Substitutions in an antibody Fv against a NUMOD4 motif protein

The starting design is an antibody Fv that sits against strands and loops of its target, a NUMOD4 motif protein. All structures and binding effects here are inferred by computation, not measured.

Target: MNQCANEKLEEWIEIDKHSRYCVSNLGRVKNKYTGRIMKATKNKTAGYMYIRLYSDSGKRTTFRLHRLVALHFLDNPNNYEDVNHIDEDKTNNMVSNLEWCSHLENIRHGTGVSRSKQSRSTPILCSNGIVYPSLNDCSKSLKLSCGAISEVLNGKRKHTKGFKFERIEEVE

Starting design: VH: QVQLVQSGAEVKKPGASVKVSCKAFGYNFIKGAIHWVRQAPGQGLEWVGWIIIKFDDTNYAQKFQGRVTMTRDTSISTAYMELSRLRSDDTAVYYCARYNLLQRALSIWGQGTMVTVSS VL: DIQMTQSPSSVSASVGDRVTIACRASESVGSYLNWYQQRPGKAPQLLIYAASSLQSGVPSRFSGSGSGTDFTLTINSLQPEDFATYYCQQSYTSRLTFGGGTKLEIK

Here is the predicted structure of the unmutated complex.
Amino acid sequence: MNQCANEKLEEWIEIDKHSRYCVSNLGRVKNKYTGRIMKATKNKTAGYMYIRLYSDSGKRTTFRLHRLVALHFLDNPNNYEDVNHIDEDKTNNMVSNLEWCSHLENIRHGTGVSRSKQSRSTPILCSNGIVYPSLNDCSKSLKLSCGAISEVLNGKRKHTKGFKFERIEEVE
Amino acid sequence: QVQLVQSGAEVKKPGASVKVSCKAFGYNFIKGAIHWVRQAPGQGLEWVGWIIIKFDDTNYAQKFQGRVTMTRDTSISTAYMELSRLRSDDTAVYYCARYNLLQRALSIWGQGTMVTVSS
Amino acid sequence: DIQMTQSPSSVSASVGDRVTIACRASESVGSYLNWYQQRPGKAPQLLIYAASSLQSGVPSRFSGSGSGTDFTLTINSLQPEDFATYYCQQSYTSRLTFGGGTKLEIK
């Protein structure tokens, strides 16, 4: 049944190094072979939801569920360390309720400025199939403002003039 | 460790369709692109197209426009190429390859899938 | 699309020889030129990327040079395992194109 709210269809991504499992944009984790939805546990002190999964090597990994969702569904163009719950409900781990954020104390010491400079020098994949060496190079080549590209990279826009972008952070 | 494993050989009649699969192992499948390249018997390499996995955006060589469709399923780290309205000159080995974005090169290749189109 | 022309189409050589293979692009591709080796019955393998950078695990007897439109693959002191077909390929545009290949045969 469709709802009046802006609820998206459930999408599943295989969890990195934990290929038995998928995570969804609605904050669920399933074993893809059994179809079973894995139970998350609330931490009594911090209030975050946690889940334990077996890695492909057989090791047990404990994830904070909001971080697991954010890592697979949200771009982190500024390399922020934290994931925030927009409605402040730590049990609501739908991707629409999550955002990458910085520690407030780090912002006042210029940490955010340093990350912003670093992010601008990171190579950019465009939906046209071209990798640009930096945000500035991408801006010049496509004749788009750096701000417009940054808004797409930050997730504030889906695209600009039909182009999508992703920072390339993995070397291998 | 990093590898691409393709579906098995196919024999098809003219006018049919074929769908070749390419399963990725050992890297973050959603971050990158898969290219498809074919090679007719005794011939050189021919680029068919690419798919950017995260964006689900594609680009196809002119000669395949309207006949080829590239898709993916991120839940099983698998890319697909479907070629329709097959003809005898589509007989080839079809390769998938991982495009290394920093090298700008096809760094890892699947083993190839032979598609034979005969009456 | 950018056309890639390889020469020669085949070459016969002996173990220990030095072999050069040429690749010409119909327009400048800068340094975005790759070389692949394909042994009979096998998938191609990346040999050189960015005109002159050796892929991990490739012997130092292989080298690439050139920029713009004219590129060369050189194999110094040819070994038995080097008898294969070699392809150049441009990645300047997102629509990749390959050269016609050069088959290296034992004399």

Binder residues are marked HC (heavy chain) or LC (light chain) and numbered sequentially along each chain. Unmarked residues are the target's.

In CDR-H2, HC Trp50 lies against Asn128 and Gly129, while HC Ile52 and HC Phe55 cover Leu125 and Ser127. HC Lys31 forms a salt bridge with Glu166, as HC Asp57 does with Lys164. CDR-H3 meets a hydrophobic patch around Val131 and Ile168, and LC Ser94 hydrogen-bonds to the Asn128 backbone. Each round is compared with the parent sequence, the best design so far.

Q: In round 1, what do HC p.Phe55Ile and HC p.Arg98Tyr do together?

A: Predicted affinity falls. HC Phe55 spreads over Leu125, Ser127, Lys164, Phe165 and Glu166, whereas HC Arg98 only grazes Glu172. The variant cannot be placed reliably. Losing the broad ring is a plausible cause, but neither substitution is tested alone.

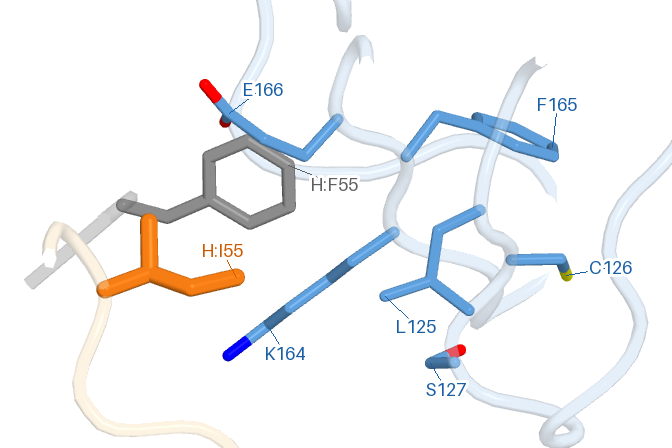
HC p.Phe55Ile, with the old side chain gray, the new one orange, and target residues including Leu125 and Phe165 blue. Here and below, any dashes link polar atoms that lie close in one sampled model; only those that persist from model to model count as bonds in the text.

Q: How does HC p.Lys31Tyr, in CDR-H1, fare in round 2?

A: It scores below the parent sequence. Its pose is uncertain, but neutral tyrosine cannot keep lysine's salt bridge with Glu166, which may explain the drop.

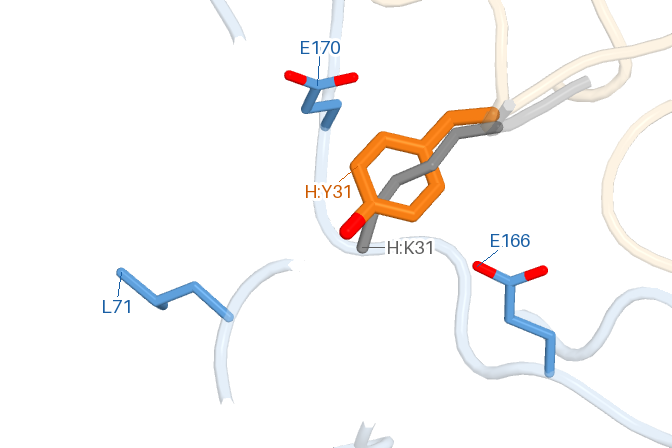
HC p.Lys31Tyr, overlaid on the parent's pose, with target Leu71, Glu166 and Glu170.

Q: What about HC p.Asn28Tyr, in the same loop, in round 3?

A: The variant is expected to be a weaker binder. HC Asn28 merely brushes Glu170, and no dependable placement emerges with tyrosine, so the contacts leave this unexplained.

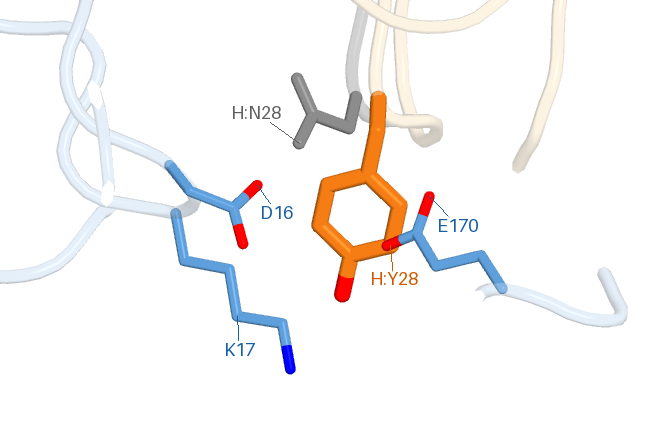
HC p.Asn28Tyr, overlaid on the parent's pose, with target Asp16, Lys17 and Glu170.

Q: Round 4 enlarges a CDR-H2 residue with HC p.Ile52Trp. What follows?

A: This is predicted to diminish binding. Isoleucine fits against Leu125 and Ser127, and an indole may be too bulky there, though the modelled complex is too uncertain to show it.

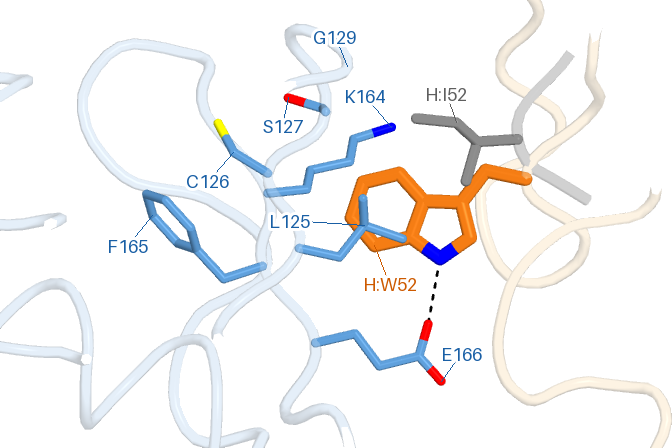
HC p.Ile52Trp, with target residues including Leu125, Ser127 and Gly129.

Q: What happens in round 5, with HC p.Leu102Asp and HC p.Arg104Met in CDR-H3?

A: Predicted affinity falls. HC Leu102 rests on Pro123 and Ile168, and HC Arg104 hydrogen-bonds to the Val131 backbone. Aspartate suits a nonpolar surface poorly, and methionine lacks arginine's side-chain donors. Either could be responsible, and the variant has no trustworthy pose.

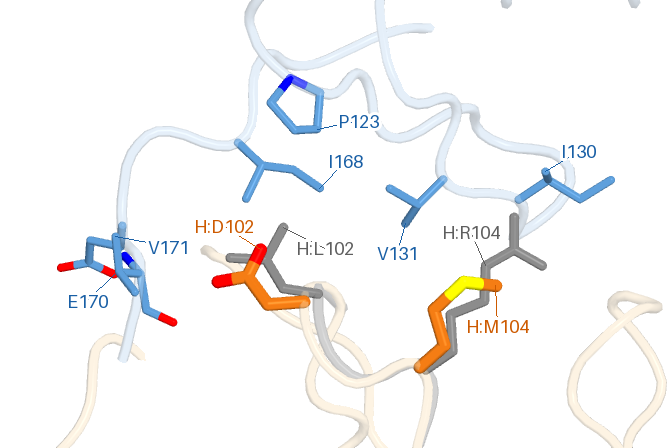
HC p.Leu102Asp and HC p.Arg104Met, overlaid on the parent's pose, with target Pro123, Val131 and Ile168.

Q: Round 6 pairs HC p.Phe55Trp with HC p.Asp57Glu in CDR-H2. How do they compare?

A: Predicted affinity rises, and both enter the parent sequence. HC Trp55 keeps the phenylalanine's contacts and adds Cys126. HC Glu57 retains the Lys164 salt bridge and also leans on Ser127, while elsewhere HC Leu102 picks up Glu170. Both substitutions extend reach while preserving chemistry, which probably helps, though their shares cannot be separated.

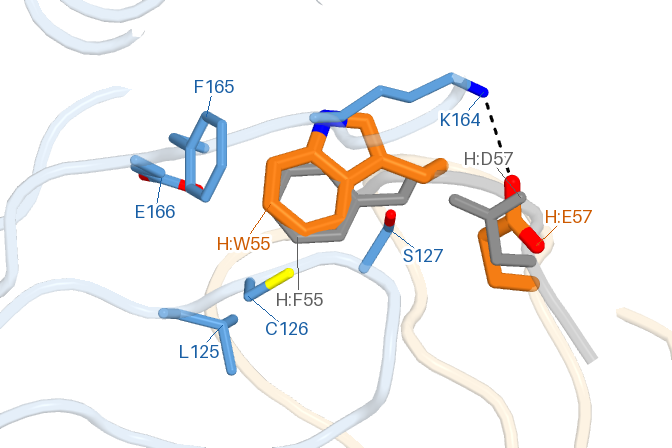
HC p.Phe55Trp and HC p.Asp57Glu, with target residues including Cys126, Ser127 and Lys164.

Q: What comes of HC p.Asn28Arg with HC p.Leu101Gly in round 7?

A: The pair scores about level with the parent sequence and is not kept. HC Asn28, which now hydrogen-bonds to the His72 backbone, gives way to an arginine that bonds to the Leu71 backbone and, through its own backbone, to Glu172. HC Leu101 covers Leu125, Val131 and Ile168, but glycine only skims the latter two. A gain may be offsetting a loss.

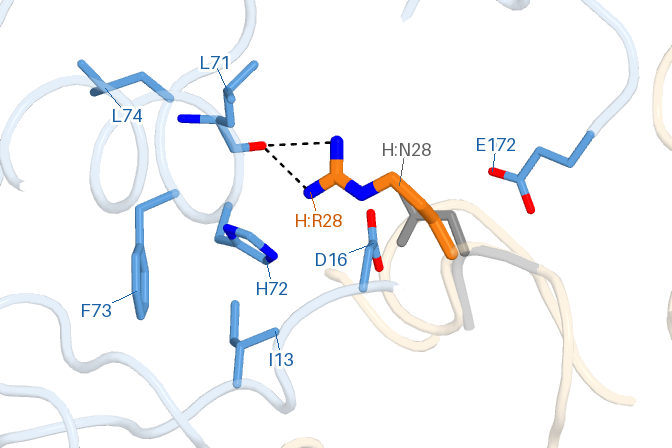
HC p.Asn28Arg, with target residues including Leu71, His72 and Glu172.

Q: And HC p.Leu101Val on its own, in round 8?

A: It is expected to give a weaker binder. Valine is shorter than leucine and branches next to the backbone, so it may fit awkwardly on Leu125, Val131 and Ile168. Without a reliable pose, that remains conjecture.

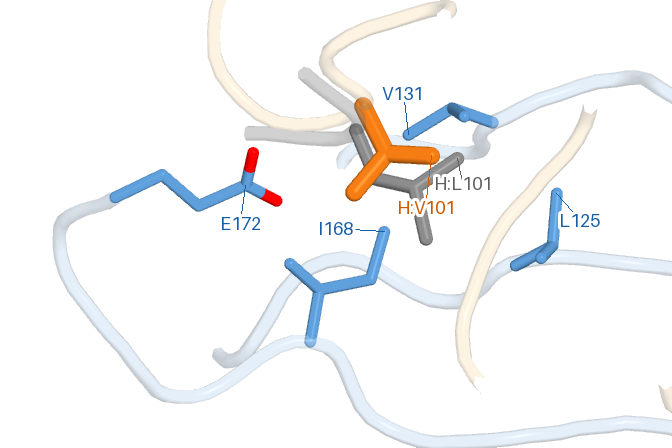
HC p.Leu101Val, with target Leu125, Val131 and Ile168.

Q: Round 9 adds a charge to CDR-H3 with HC p.Ser107Asp. What is the effect?

A: It is predicted to boost binding and is carried forward. Neither serine nor aspartate makes lasting contact with the target, so the interface offers no explanation.

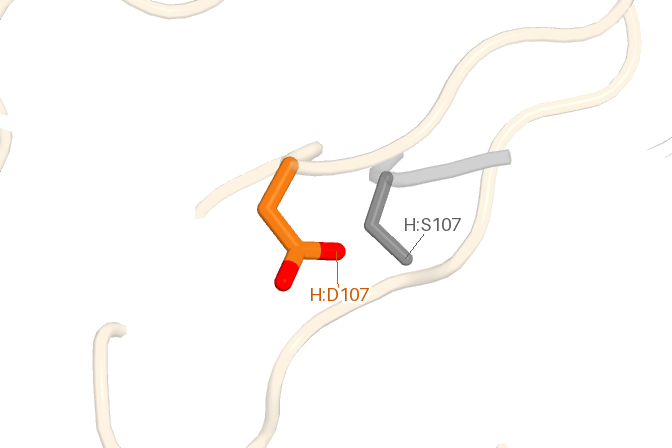
HC p.Ser107Asp, with no target residue near enough to draw.

Q: Where does round 10 land, with HC p.Leu102Asp and LC p.Ser94Thr?

A: It scores far below the parent sequence. HC Leu102 lies on Pro123, Ile168 and Glu170, whereas aspartate hardly reaches Ile168. In CDR-L3, LC Thr94 keeps Gly129 and adds Ile130 but loses serine's hydrogen bond to Asn128. The binder shifts, and HC Arg104 no longer rests against Val131. With round 5, this casts suspicion on the aspartate, though neither round isolates it.

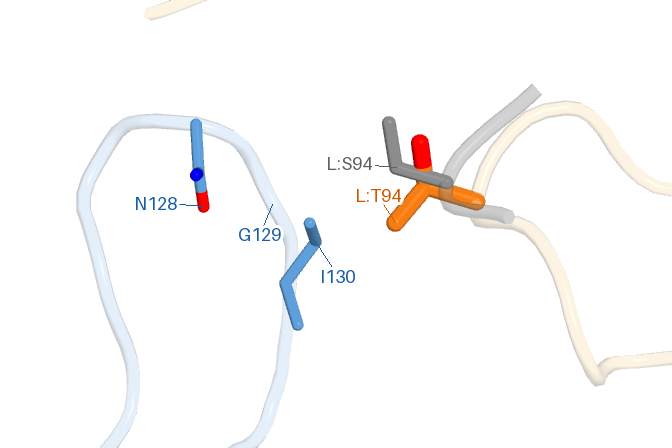
LC p.Ser94Thr, with target Asn128, Gly129 and Ile130.

Q: What does LC p.Tyr32Asn, in CDR-L1, do in round 11?

A: Predicted affinity is essentially unchanged, and the parent sequence stays. Tyrosine only grazes Pro133 and asparagine has no persistent contact, so there seems little to lose.

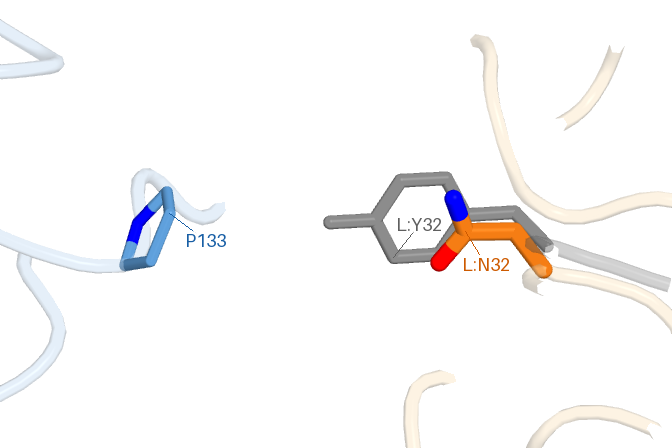
LC p.Tyr32Asn, with target Pro133.

Q: Round 12 lengthens a CDR-H1 side chain with HC p.Ala33Met. What results?

A: The variant is expected to be a stronger binder and becomes the parent sequence. Alanine makes no stable contact, while methionine reaches Gly129. Glycine leaves its backbone accessible, and a flexible nonpolar chain plausibly fills the space above it.

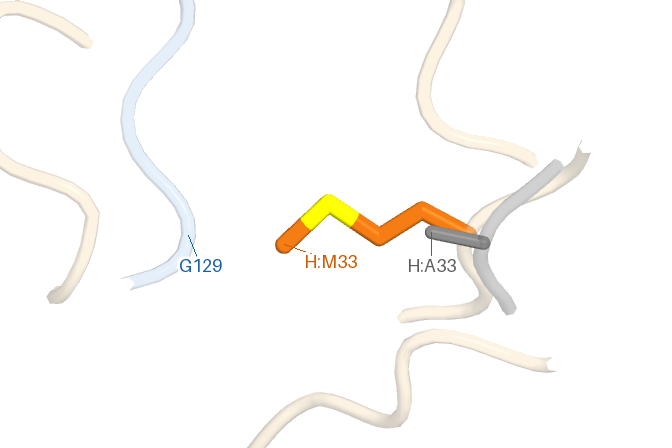
HC p.Ala33Met, with target Gly129.

Q: How does the polar HC p.Leu101Asn fare in round 13?

A: Predicted affinity falls. Asparagine keeps Val131 and Ile168 but loses Leu125. HC Ile52 also leaves Leu125, and HC Lys54 stops resting on Glu166. New contacts appear: HC Ile30 against Ile13, a salt bridge from HC Lys54 to Asp75, and a hydrogen bond from HC Thr74 to the Trp12 backbone. They apparently do not make up for the losses.

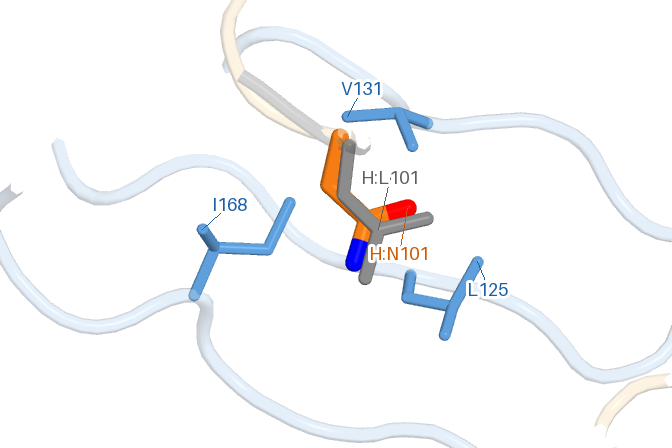
HC p.Leu101Asn, with the parent overlaid on the variant's pose, beside target Leu125, Val131 and Ile168.

Q: And HC p.Leu101Thr, in round 14?

A: It is predicted to diminish binding sharply. Threonine likewise holds Val131 and Ile168 but misses Leu125, and again HC Ile52 parts from Leu125 and HC Lys54 from Glu166. Combining polarity with valine's branching may be especially costly, though the contacts do not account for the size of the drop.

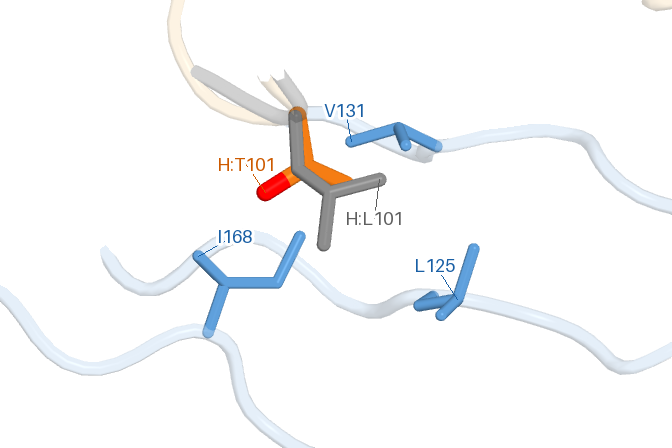
HC p.Leu101Thr, with target Leu125, Val131 and Ile168.

Q: What about LC p.Gln55His, in CDR-L2, in round 15?

A: It scores about the same as the parent sequence and is not adopted. Neither side chain consistently engages the target.

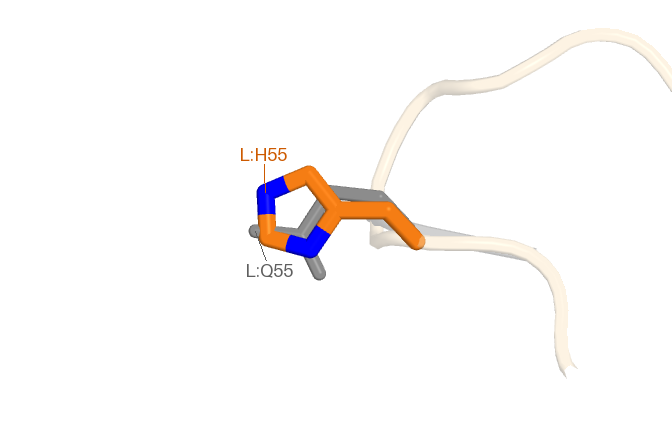
LC p.Gln55His, with no target residue near enough to draw.

The best of the series is the round 12 design, carrying HC p.Ala33Met, HC p.Phe55Trp, HC p.Asp57Glu and HC p.Ser107Asp. It scores far above the start, and its interface is predicted with moderate confidence.

Final design: VH: QVQLVQSGAEVKKPGASVKVSCKAFGYNFIKGMIHWVRQAPGQGLEWVGWIIIKWDETNYAQKFQGRVTMTRDTSISTAYMELSRLRSDDTAVYYCARYNLLQRALDIWGQGTMVTVSS VL: DIQMTQSPSSVSASVGDRVTIACRASESVGSYLNWYQQRPGKAPQLLIYAASSLQSGVPSRFSGSGSGTDFTLTINSLQPEDFATYYCQQSYTSRLTFGGGTKLEIK

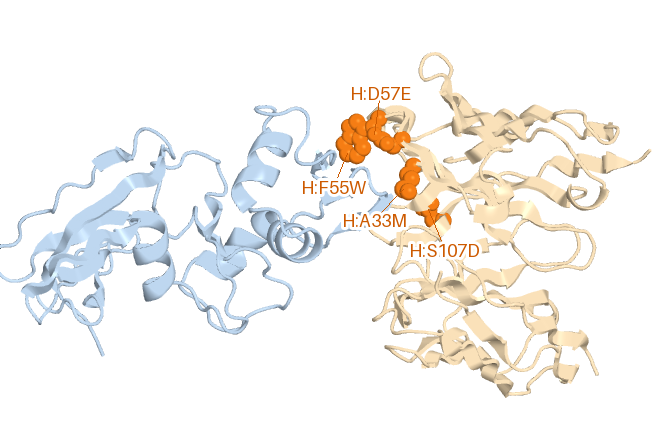
The whole final complex, target pale blue and binder pale orange, with side chains that differ from the start as orange spheres.

Against this target, the predictions favor nonpolar cover around Leu125: a broad aromatic at HC 55, a compact isoleucine at HC 52, and leucines at HC 101 and HC 102 extending over Ile168. Beside these, they favor complementary charges, with lysine at HC 31 and HC 54 facing Glu166 and an acid at HC 57 facing Lys164. HC Met33 and HC Trp50 cover Gly129, while HC Arg104 and LC Ser94 hydrogen-bond to the target's backbone. Aspartate at HC 107 is favored for no visible reason.

The predictions disfavor tyrosine at HC 28 or HC 31, tryptophan at HC 52, and probably aspartate at HC 102. At HC 101 they disfavor valine, asparagine and especially threonine, while glycine breaks even in a pairing with HC Arg28 that leaves its own effect unknown.